Side-chain changes in a minibinder against ribosomal RNA small subunit methyltransferase G

The target was ribosomal RNA small subunit methyltransferase G from an uncultured bacterium.

Target sequence: MKSFLSKALTENGHHFSPMIEQHILAYLDLLTQWNRVFNLTAIRDPNEMVMRHIVDSLSIKKYLHGDRVIDVGSGAGLPGIPLALAEPQKEFVLLDSSQKKTRFLTQAVYELSLKNVTVVHARAECFHPAQGFDSIITRALASLKDMLLATRHLLNEQGQFLAMKGVYPLEEIKDIPDEFTLLSVHELKLQGLDAKRHLVCIKVKGALRGENNRDR

Starting sequence of the 92-residue minibinder: SEEIWRAAIREPHNVSDLTRAVAMIADSGTYDAAKIDQVADASLELIRRSPQYGRVREIQARLRRAVAAGDDDGTEQNLDALMQSLIAAGRE

Predicted structure:
């Protein structure tokens, strides 16, 4: 796994310190141990875990906006934990409504000594933090519409929704509510994985930098 | 999973073994009083020098009462409290 991880990261343009790579390996080991008892992921093969969990999660790193990130429906911590390991200067919240998932996430934060990660057990619509987020990530199976409506209140003024999808989500894009604007759809090409991957970037209409709330 | 459980209870190496064992009970949906006592006893032994020792003893007493009363919500809440106390002890 270690040599495969290093090769896969390099082939996909990621150049991390040995310490970050060791923490990624520790995360995968922890996930493997817990997955023997809890069905946290269907993927059991170590090299498939590197590609479908680590490389896949890191594929959106360059699209993270701002410094405060929330991973909604984080599950086993994907993409949130790989991103938090790679971006120690950013703050991450890992949100999941399942106690089984948040028990694992809490353990992973402890095991990996992740100081930039907070785990929250809540439904997204019931989570009301004092400060919003610059990036809202979802990898969940829910529709774009449902996720946008459930998470809008979490977004900072210039923040963005980052929805990870497999195939180009043409029908879901058509169903985006009028209060939101599609910014872009990025095809994510993963070296060593023959799978369709897209990132859908969305903002709230009128969320422009420099717009003031004075009389106009 | 019986092998993982037995290893955690008989000779826990660290907090992580015990928190995983607590999570196994919480997810099972059947709150076995003997297993709950086993994991609490193993926790007390592992953290016997921690400031968390007294809190874990109190949590064990609450678990015994909740299990005896069939209070599944109370049992789950105290299993989560046990996990949090073990994590706090491990950070020391």
């Amino acid at each position: 796994m270690k040599s495969f991880l290093s090769k896969a990261l390099t082939e996909n343009g990621h150049h991390f310190s040995p310490m970050i790579e060791q923490h990624i390996l520790a995360y995968l080991d922890l996930l493997t141990q817990w997955n023997r008892v809890f069905n946290l992921t269907a993927i059991r093969d170590p090299n498939e875990m590197v590609m479908r969990h680590i490389v896949d999660s890191l594929s959106i790193k360059k699209y993270l906006h701002g410094d405060r990130v929330i991973d909604v429906g984080s599950g086993a911590g994907l993409p949130g934990i790989p991103l938090a390991l790679a971006e120690p200067q950013k703050e991450f919240v890992l949100l999941d409504s399942s106690q089984k998932k948040t028990r694992f996430l809490t353990q992973a934060v402890y095991e990996l000594s992740l100081k930039n990660v907070t785990v929250v057990h809540a439904r997204a619509e019931c989570f009301h933090p004092a400060q919003g987020f610059d990036s809202i990530i979802t990898r969940a199976l829910a529709s774009l519409k449902d996720m946008l409506l459930a998470t809008r209140h979490l977004l900072n003024e210039q923040g963005q929704f980052l929805a990870m999808k497999g195939v180009y989500p043409l029908e879901e894009i058509k169903d985006i509510p009028d209060e939101f604007t599609l910014l872009s759809v990025h095809e994510l090409k993963l070296q060593g994985l023959d799978a369709k991957r897209h990132l859908v970037c969305i903002k709230v209409k009128g969320a422009l930098r420099g717009e003031n709330n004075r009389d106009r | 999973s019986e092998e993982i459980w037995r290893a955690a209870i008989r000779e826990p190496h660290n907090v992580s073994d015990l928190t995983r064992a607590v999570a196994m009970i919480a997810d099972s949906g059947t709150y076995d009083a003997a297993k709950i006592d086993q994991v609490a006893d193993a926790s007390l032994e592992l953290i016997r020098r921690s400031p968390q020792y007294g809190r874990v003893r109190e949590i064990q007493a609450r678990l015994r009462r909740a299990v005896a009363a069939g209070d599944d919500d109370g049992t789950e809440q105290n299993l989560d409290a046990l996990m949090q106390s073990l994590i706090a002890a491990g950070r020391e």

Every structure described here, and every gain, loss or lack of effect, was computed rather than measured.

1. The first round changed I to M at position 87, in the binder's fifth helix, and the predicted interaction with the target was strengthened. I87 had rested against target Y110 alone, whereas M87 also reached target T106 and Q107. Methionine is unbranched and more flexible than isoleucine, which probably let it lie along more of the target helix. Elsewhere, binder R20 moved its hydrogen bond from the side chain of target Q33 to that residue's backbone. The variant became the parent sequence, the design on which further changes were made.

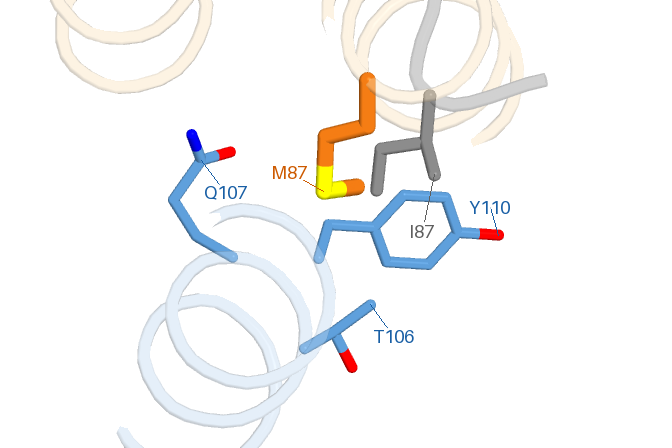
I to M at position 87 beside target T106, Q107 and Y110, with the old side chain in gray, the new one in orange and the target's residues in blue. In every panel, a dashed line is a polar contact in that particular model; the text counts only contacts that most of the models share.

2. With S to Y at position 16, in the second helix, predicted recognition of the target equalled that of the parent sequence. The serine had formed a hydrogen bond to target E111; the much larger tyrosine lay against target R36 and V37 instead, and the binder shifted its pose. Binder T19 gave up its hydrogen bond to target Q107 and met W34 and V37, binder R20 bonded to the backbone of target R36, and binder I4 left target R36 and V37. One set of contacts seems to have been traded for another of similar worth. S16 was retained.

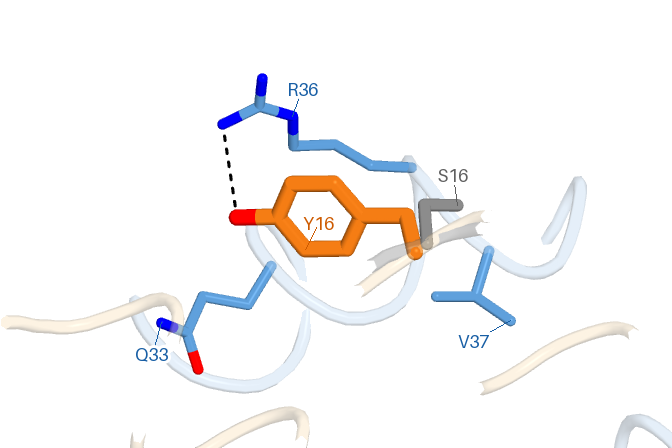
S to Y at position 16, with the old binder laid onto the new pose and target Q33, R36 and V37 drawn.

3. Computationally, the binder carrying D to E at position 27, also in the second helix, bound less favorably than the parent sequence. E27 kept the aspartate's contact with target F38 and extended to target K100, while binder A26 came against target R103. However, binder A23 lost target F38, binder M83 lost target R103, and binder R20 lost its bond to the backbone of target Q33. The charge was unaltered, so the longer acidic side chain may have cost more in neighboring contacts than it gained. The change was discarded.

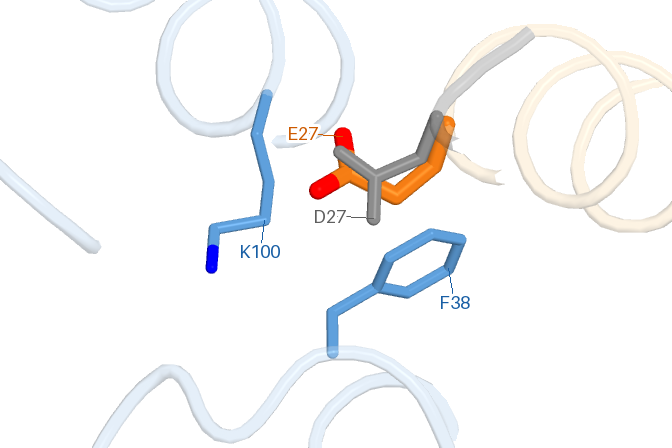
D to E at position 27, shown with target F38 and K100.

4. Changing M to D at position 83, in the fifth helix, was predicted to make the binder bind much worse. M83 had lain against target R103, and the variant could not be placed on the target with confidence. An aspartate might seem a natural partner for arginine, but binder E76 and D80 had supplied salt bridges to R103 from the start. The likelier need here was a long nonpolar side chain against the arginine's hydrocarbon stem, where a short charged group would be costly to bury. M83 was kept.

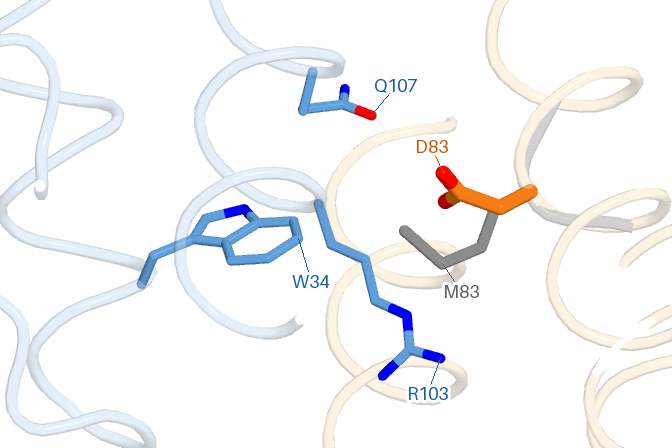
M to D at position 83, with the variant laid onto the earlier design's pose and target W34, R103 and Q107 drawn.

5. Under A to L at position 88, the computed affinity barely moved. Although this position adjoins M87 in the binder's fifth helix, neither alanine nor leucine made lasting contact with the target. Consecutive residues of a helix point in different directions, so the added nonpolar bulk presumably missed the target surface. The parent sequence stood.

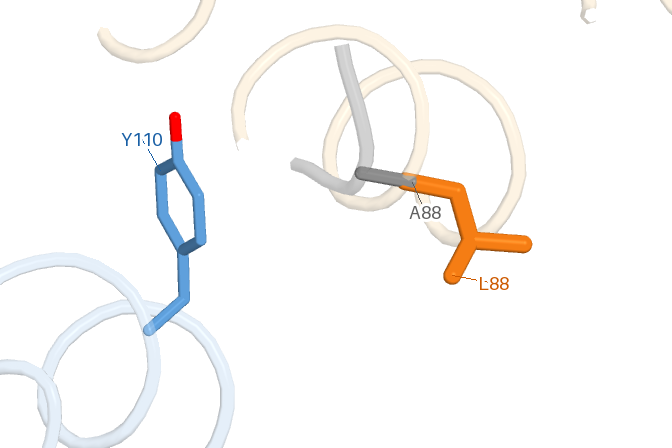
A to L at position 88, shown with target Y110.

6. The variant with I to Y at position 4, in the first helix, was set against the parent sequence, and its predicted binding was far inferior. I4 had made contact with target R36 and V37, a surface of nonpolar side-chain carbon suited to a compact aliphatic residue. With tyrosine, no reliable bound arrangement emerged. The rigid ring may have been too large for the space or may have disturbed the binder's own helices, but the cause could not be seen. I4 remained.

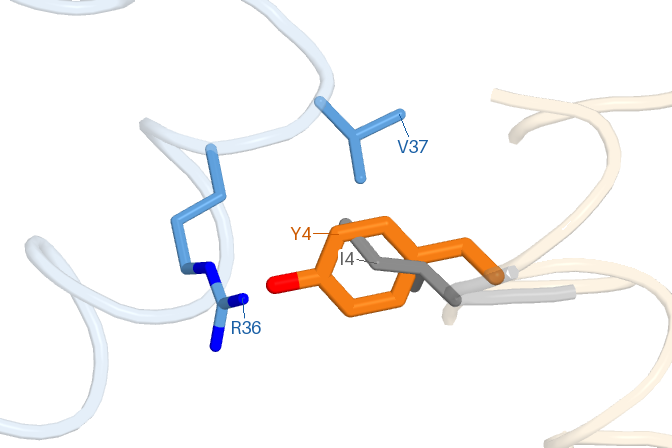
I to Y at position 4, shown with target R36 and V37.

7. In the variant with D to L at position 27, the modelled interaction with the target was greatly weakened. The aspartate had touched target F38, and leucine would ordinarily suit an aromatic neighbor, yet the position of this binder on the target was left uncertain. There were therefore no trustworthy new contacts to explain the loss. Evidently a nearby phenylalanine did not guarantee a benefit from a more hydrophobic residue, and D27 stayed.

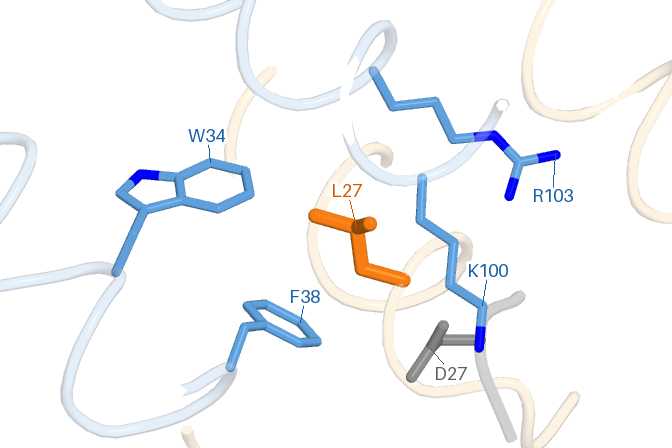
D to L at position 27, shown with target W34, F38, K100 and R103.

8. With D to E at position 80, in the fifth helix, predicted recognition was poorer than in the parent sequence. Both acids formed a hydrogen bond to target Q99 and a salt bridge with target R103. Further away, binder R20 gained a bond to the side chain of target Q33, and binder M24 lost contact with target F38. The contacts at position 80 did not account for the decline, although the longer glutamate may have paid more in lost flexibility to make the same interactions. The change was dropped.

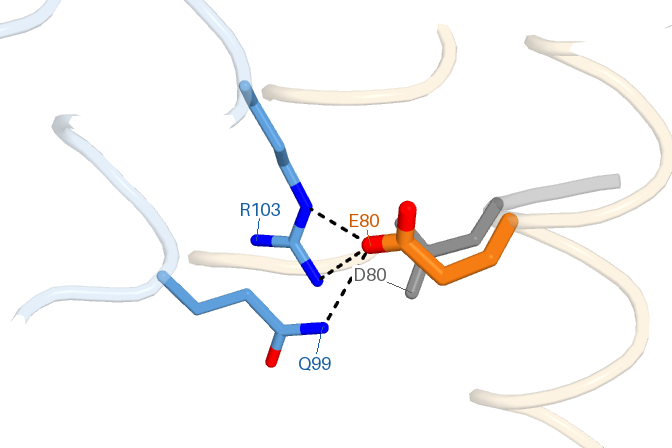
D to E at position 80, shown with target Q99 and R103.

9. The binder carrying I to V at position 47, in the third helix, was computed to bind more favorably than the parent sequence. Neither residue had a persistent contact with the target, and the differences appeared elsewhere. Binder S16 gained a hydrogen bond involving backbone atoms with target Q107, binder D27 reached target K100, and binder R20 bonded to the side chain of target Q33 rather than its backbone. Binder I4 lost target R36, and binder A23 lost target F38. Removing one methylene group may have let the binder's helices settle differently, but these mixed shifts offered no clear explanation. V47 joined M87 in the parent sequence.

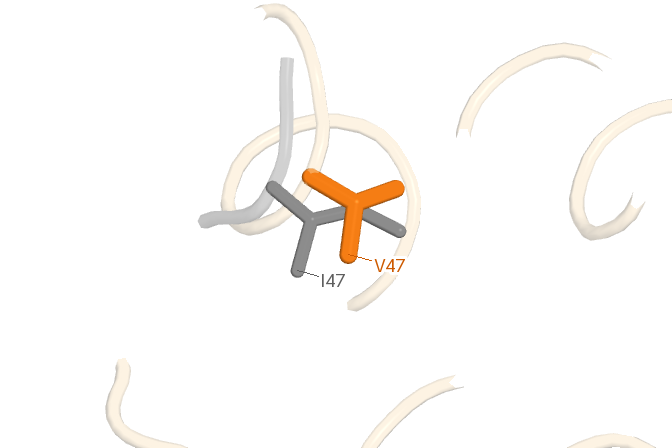
I to V at position 47, with the old binder laid onto the new pose and no target residue close enough to be drawn.

10. Changing R to F at position 20, in the second helix, was predicted to make the binder bind much better. The arginine had formed a hydrogen bond to target Q33 and leaned against W34. Phenylalanine gave up that bond but fitted against target W34, V37 and F38 together, and binder I4 recovered its contact with target R36. These target side chains form an aromatic and aliphatic patch, and covering it with a ring of suitable size was probably worth more than the arginine's polar contact. F20 was carried forward.

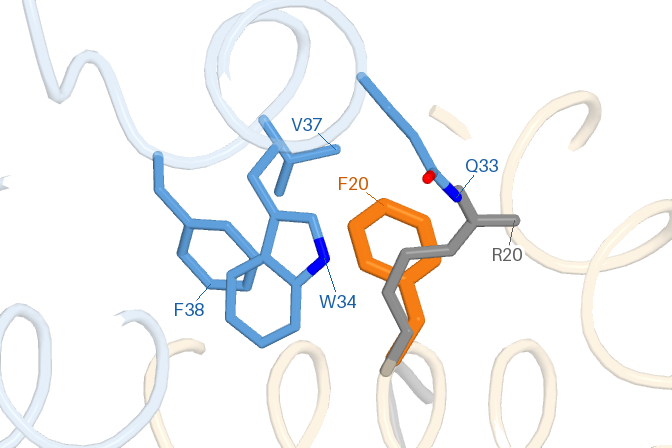
R to F at position 20, shown with target Q33, W34, V37 and F38.

11. Under A to S at position 26, in the second helix, the predicted affinity moved downward. The alanine's methyl group had rested against target R103. Serine formed a hydrogen bond to that arginine, but binder D27 lost contact with target K100. The new bond may not have repaid the cost of stripping water from the hydroxyl, and serine also favors a helix less than alanine does. A26 was retained.

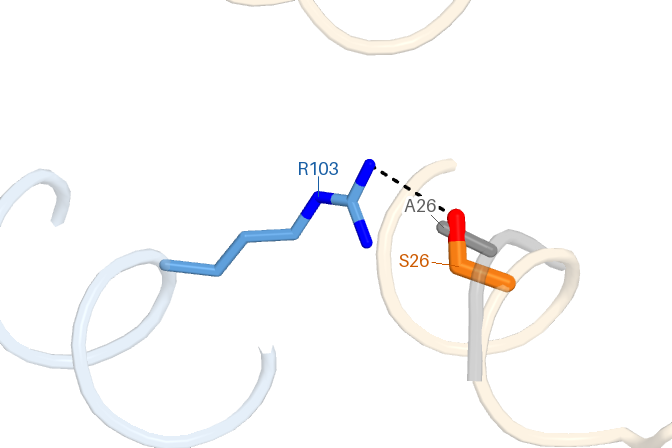
A to S at position 26, shown with target R103.

12. The variant with D to Y at position 27 was compared with the parent sequence, and its computed binding was essentially indistinguishable. Tyrosine touched target F38 and K100, just as aspartate did. A negative charge was thus apparently dispensable here, and a large side chain could be accommodated. Glutamate and leucine had been tried on an earlier parent sequence, and no simple rule of size or charge explained all the results at this position. D27 was left in place.

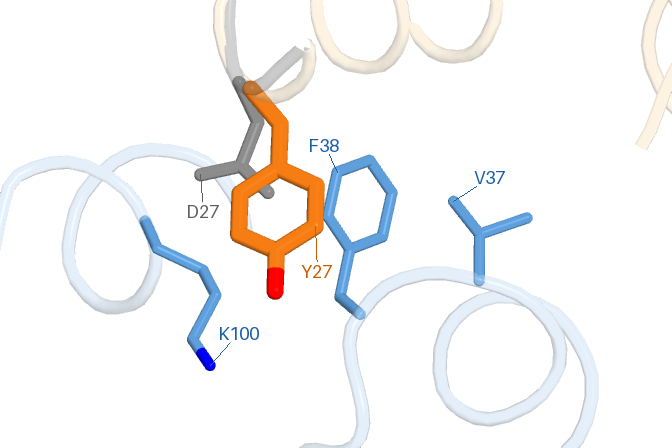
D to Y at position 27, shown with target V37, F38 and K100.

13. In the variant with T to I at position 19, in the second helix, the predicted interaction was weakened by a large margin. The threonine had formed a hydrogen bond to target Q107, whereas isoleucine merely lay against it. Binder F20 picked up a contact with target Q33. Both threonine and isoleucine branch at the beta carbon, so the loss plausibly came from replacing the hydroxyl with a larger nonpolar group and depriving the glutamine's amide of a partner. The change was not kept.

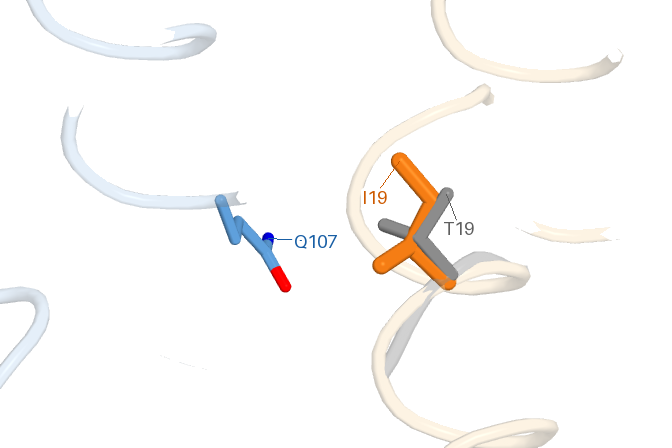
T to I at position 19, shown with target Q107.

14. With F to Y at position 20, modelled recognition was about equal to that of the parent sequence. Tyrosine kept the contacts with target W34 and F38 and lost the one with V37, while touching target Q33 and forming a hydrogen bond to its backbone. Binder M24 also regained target F38. The six-membered ring appeared to do the same job in both residues, with the added hydroxyl bringing no net advantage. F20 stayed.

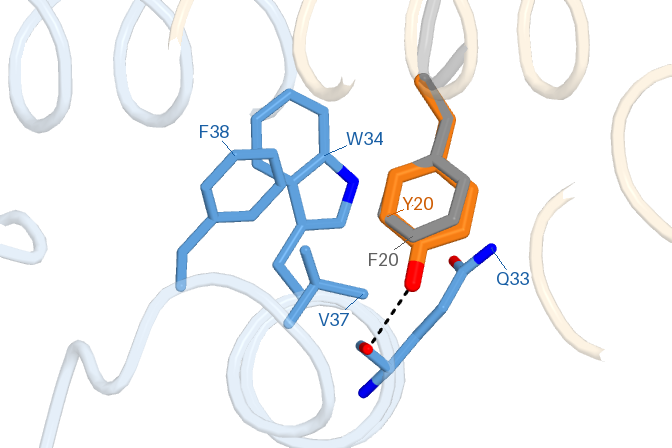
F to Y at position 20, shown with target Q33, W34, V37 and F38.

15. Computationally, the binder carrying F to W at position 20 bound far less favorably than the parent sequence. Tryptophan still met target W34 and V37 and added Q33, but it no longer reached F38. Both phenylalanine and tyrosine had touched F38, whereas arginine had not. The site therefore seemed to require a particular shape, with the larger indole unable to sit where a six-membered ring did. The change was discarded.

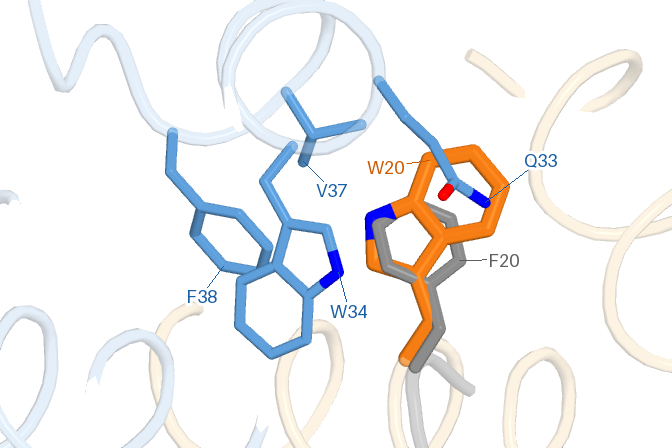
F to W at position 20, shown with target Q33, W34, V37 and F38.

The best design overall was the one from round 10, which combined I to M at position 87, I to V at position 47 and R to F at position 20. It was predicted to bind far better than the starting design, and its interface was modelled with confidence.

Final sequence: SEEIWRAAIREPHNVSDLTFAVAMIADSGTYDAAKIDQVADASLELVRRSPQYGRVREIQARLRRAVAAGDDDGTEQNLDALMQSLMAAGRE

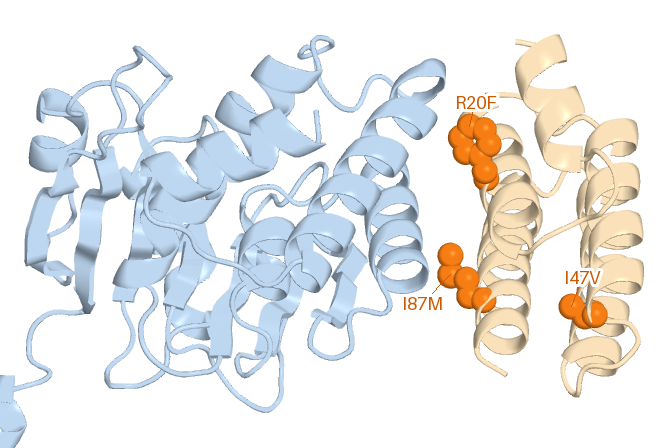
The whole final complex, with the target in pale blue, the binder in pale orange and the side chains that differ from the start as orange spheres.

The predictions favored a binder that covered two helical stretches of the target, mainly with its own second and fifth helices. At target W34, V37 and F38, they favored a six-membered aromatic ring at binder position 20, either F or Y, with A23 and M24 alongside and the aliphatic I4 against target R36 and V37. Around target R103, they favored salt bridges from binder E76 and D80, together with nonpolar contact from A26 and M83. Further along that helix, the preferred partners were the hydrogen-bonding T19 for target Q107 and the flexible M87 across target T106, Q107 and Y110, with binder V15 and R91 also meeting Y110. Binder S16 bonded to target Q107 and E111, though tyrosine was tolerated there in a shifted pose. Position 27 accepted D or Y beside target F38 and K100, and V was preferred to I at position 47, away from the interface.

The predictions weighed most heavily against larger aromatic replacements at binder positions 4 (Y) and 20 (W), an aspartate at 83, an isoleucine at 19 and a leucine at 27. They also disfavored lengthening the acids at 27 and 80 and adding a hydroxyl at 26, so a longer reach or an extra hydrogen bond was not enough unless the side chain also suited its surroundings.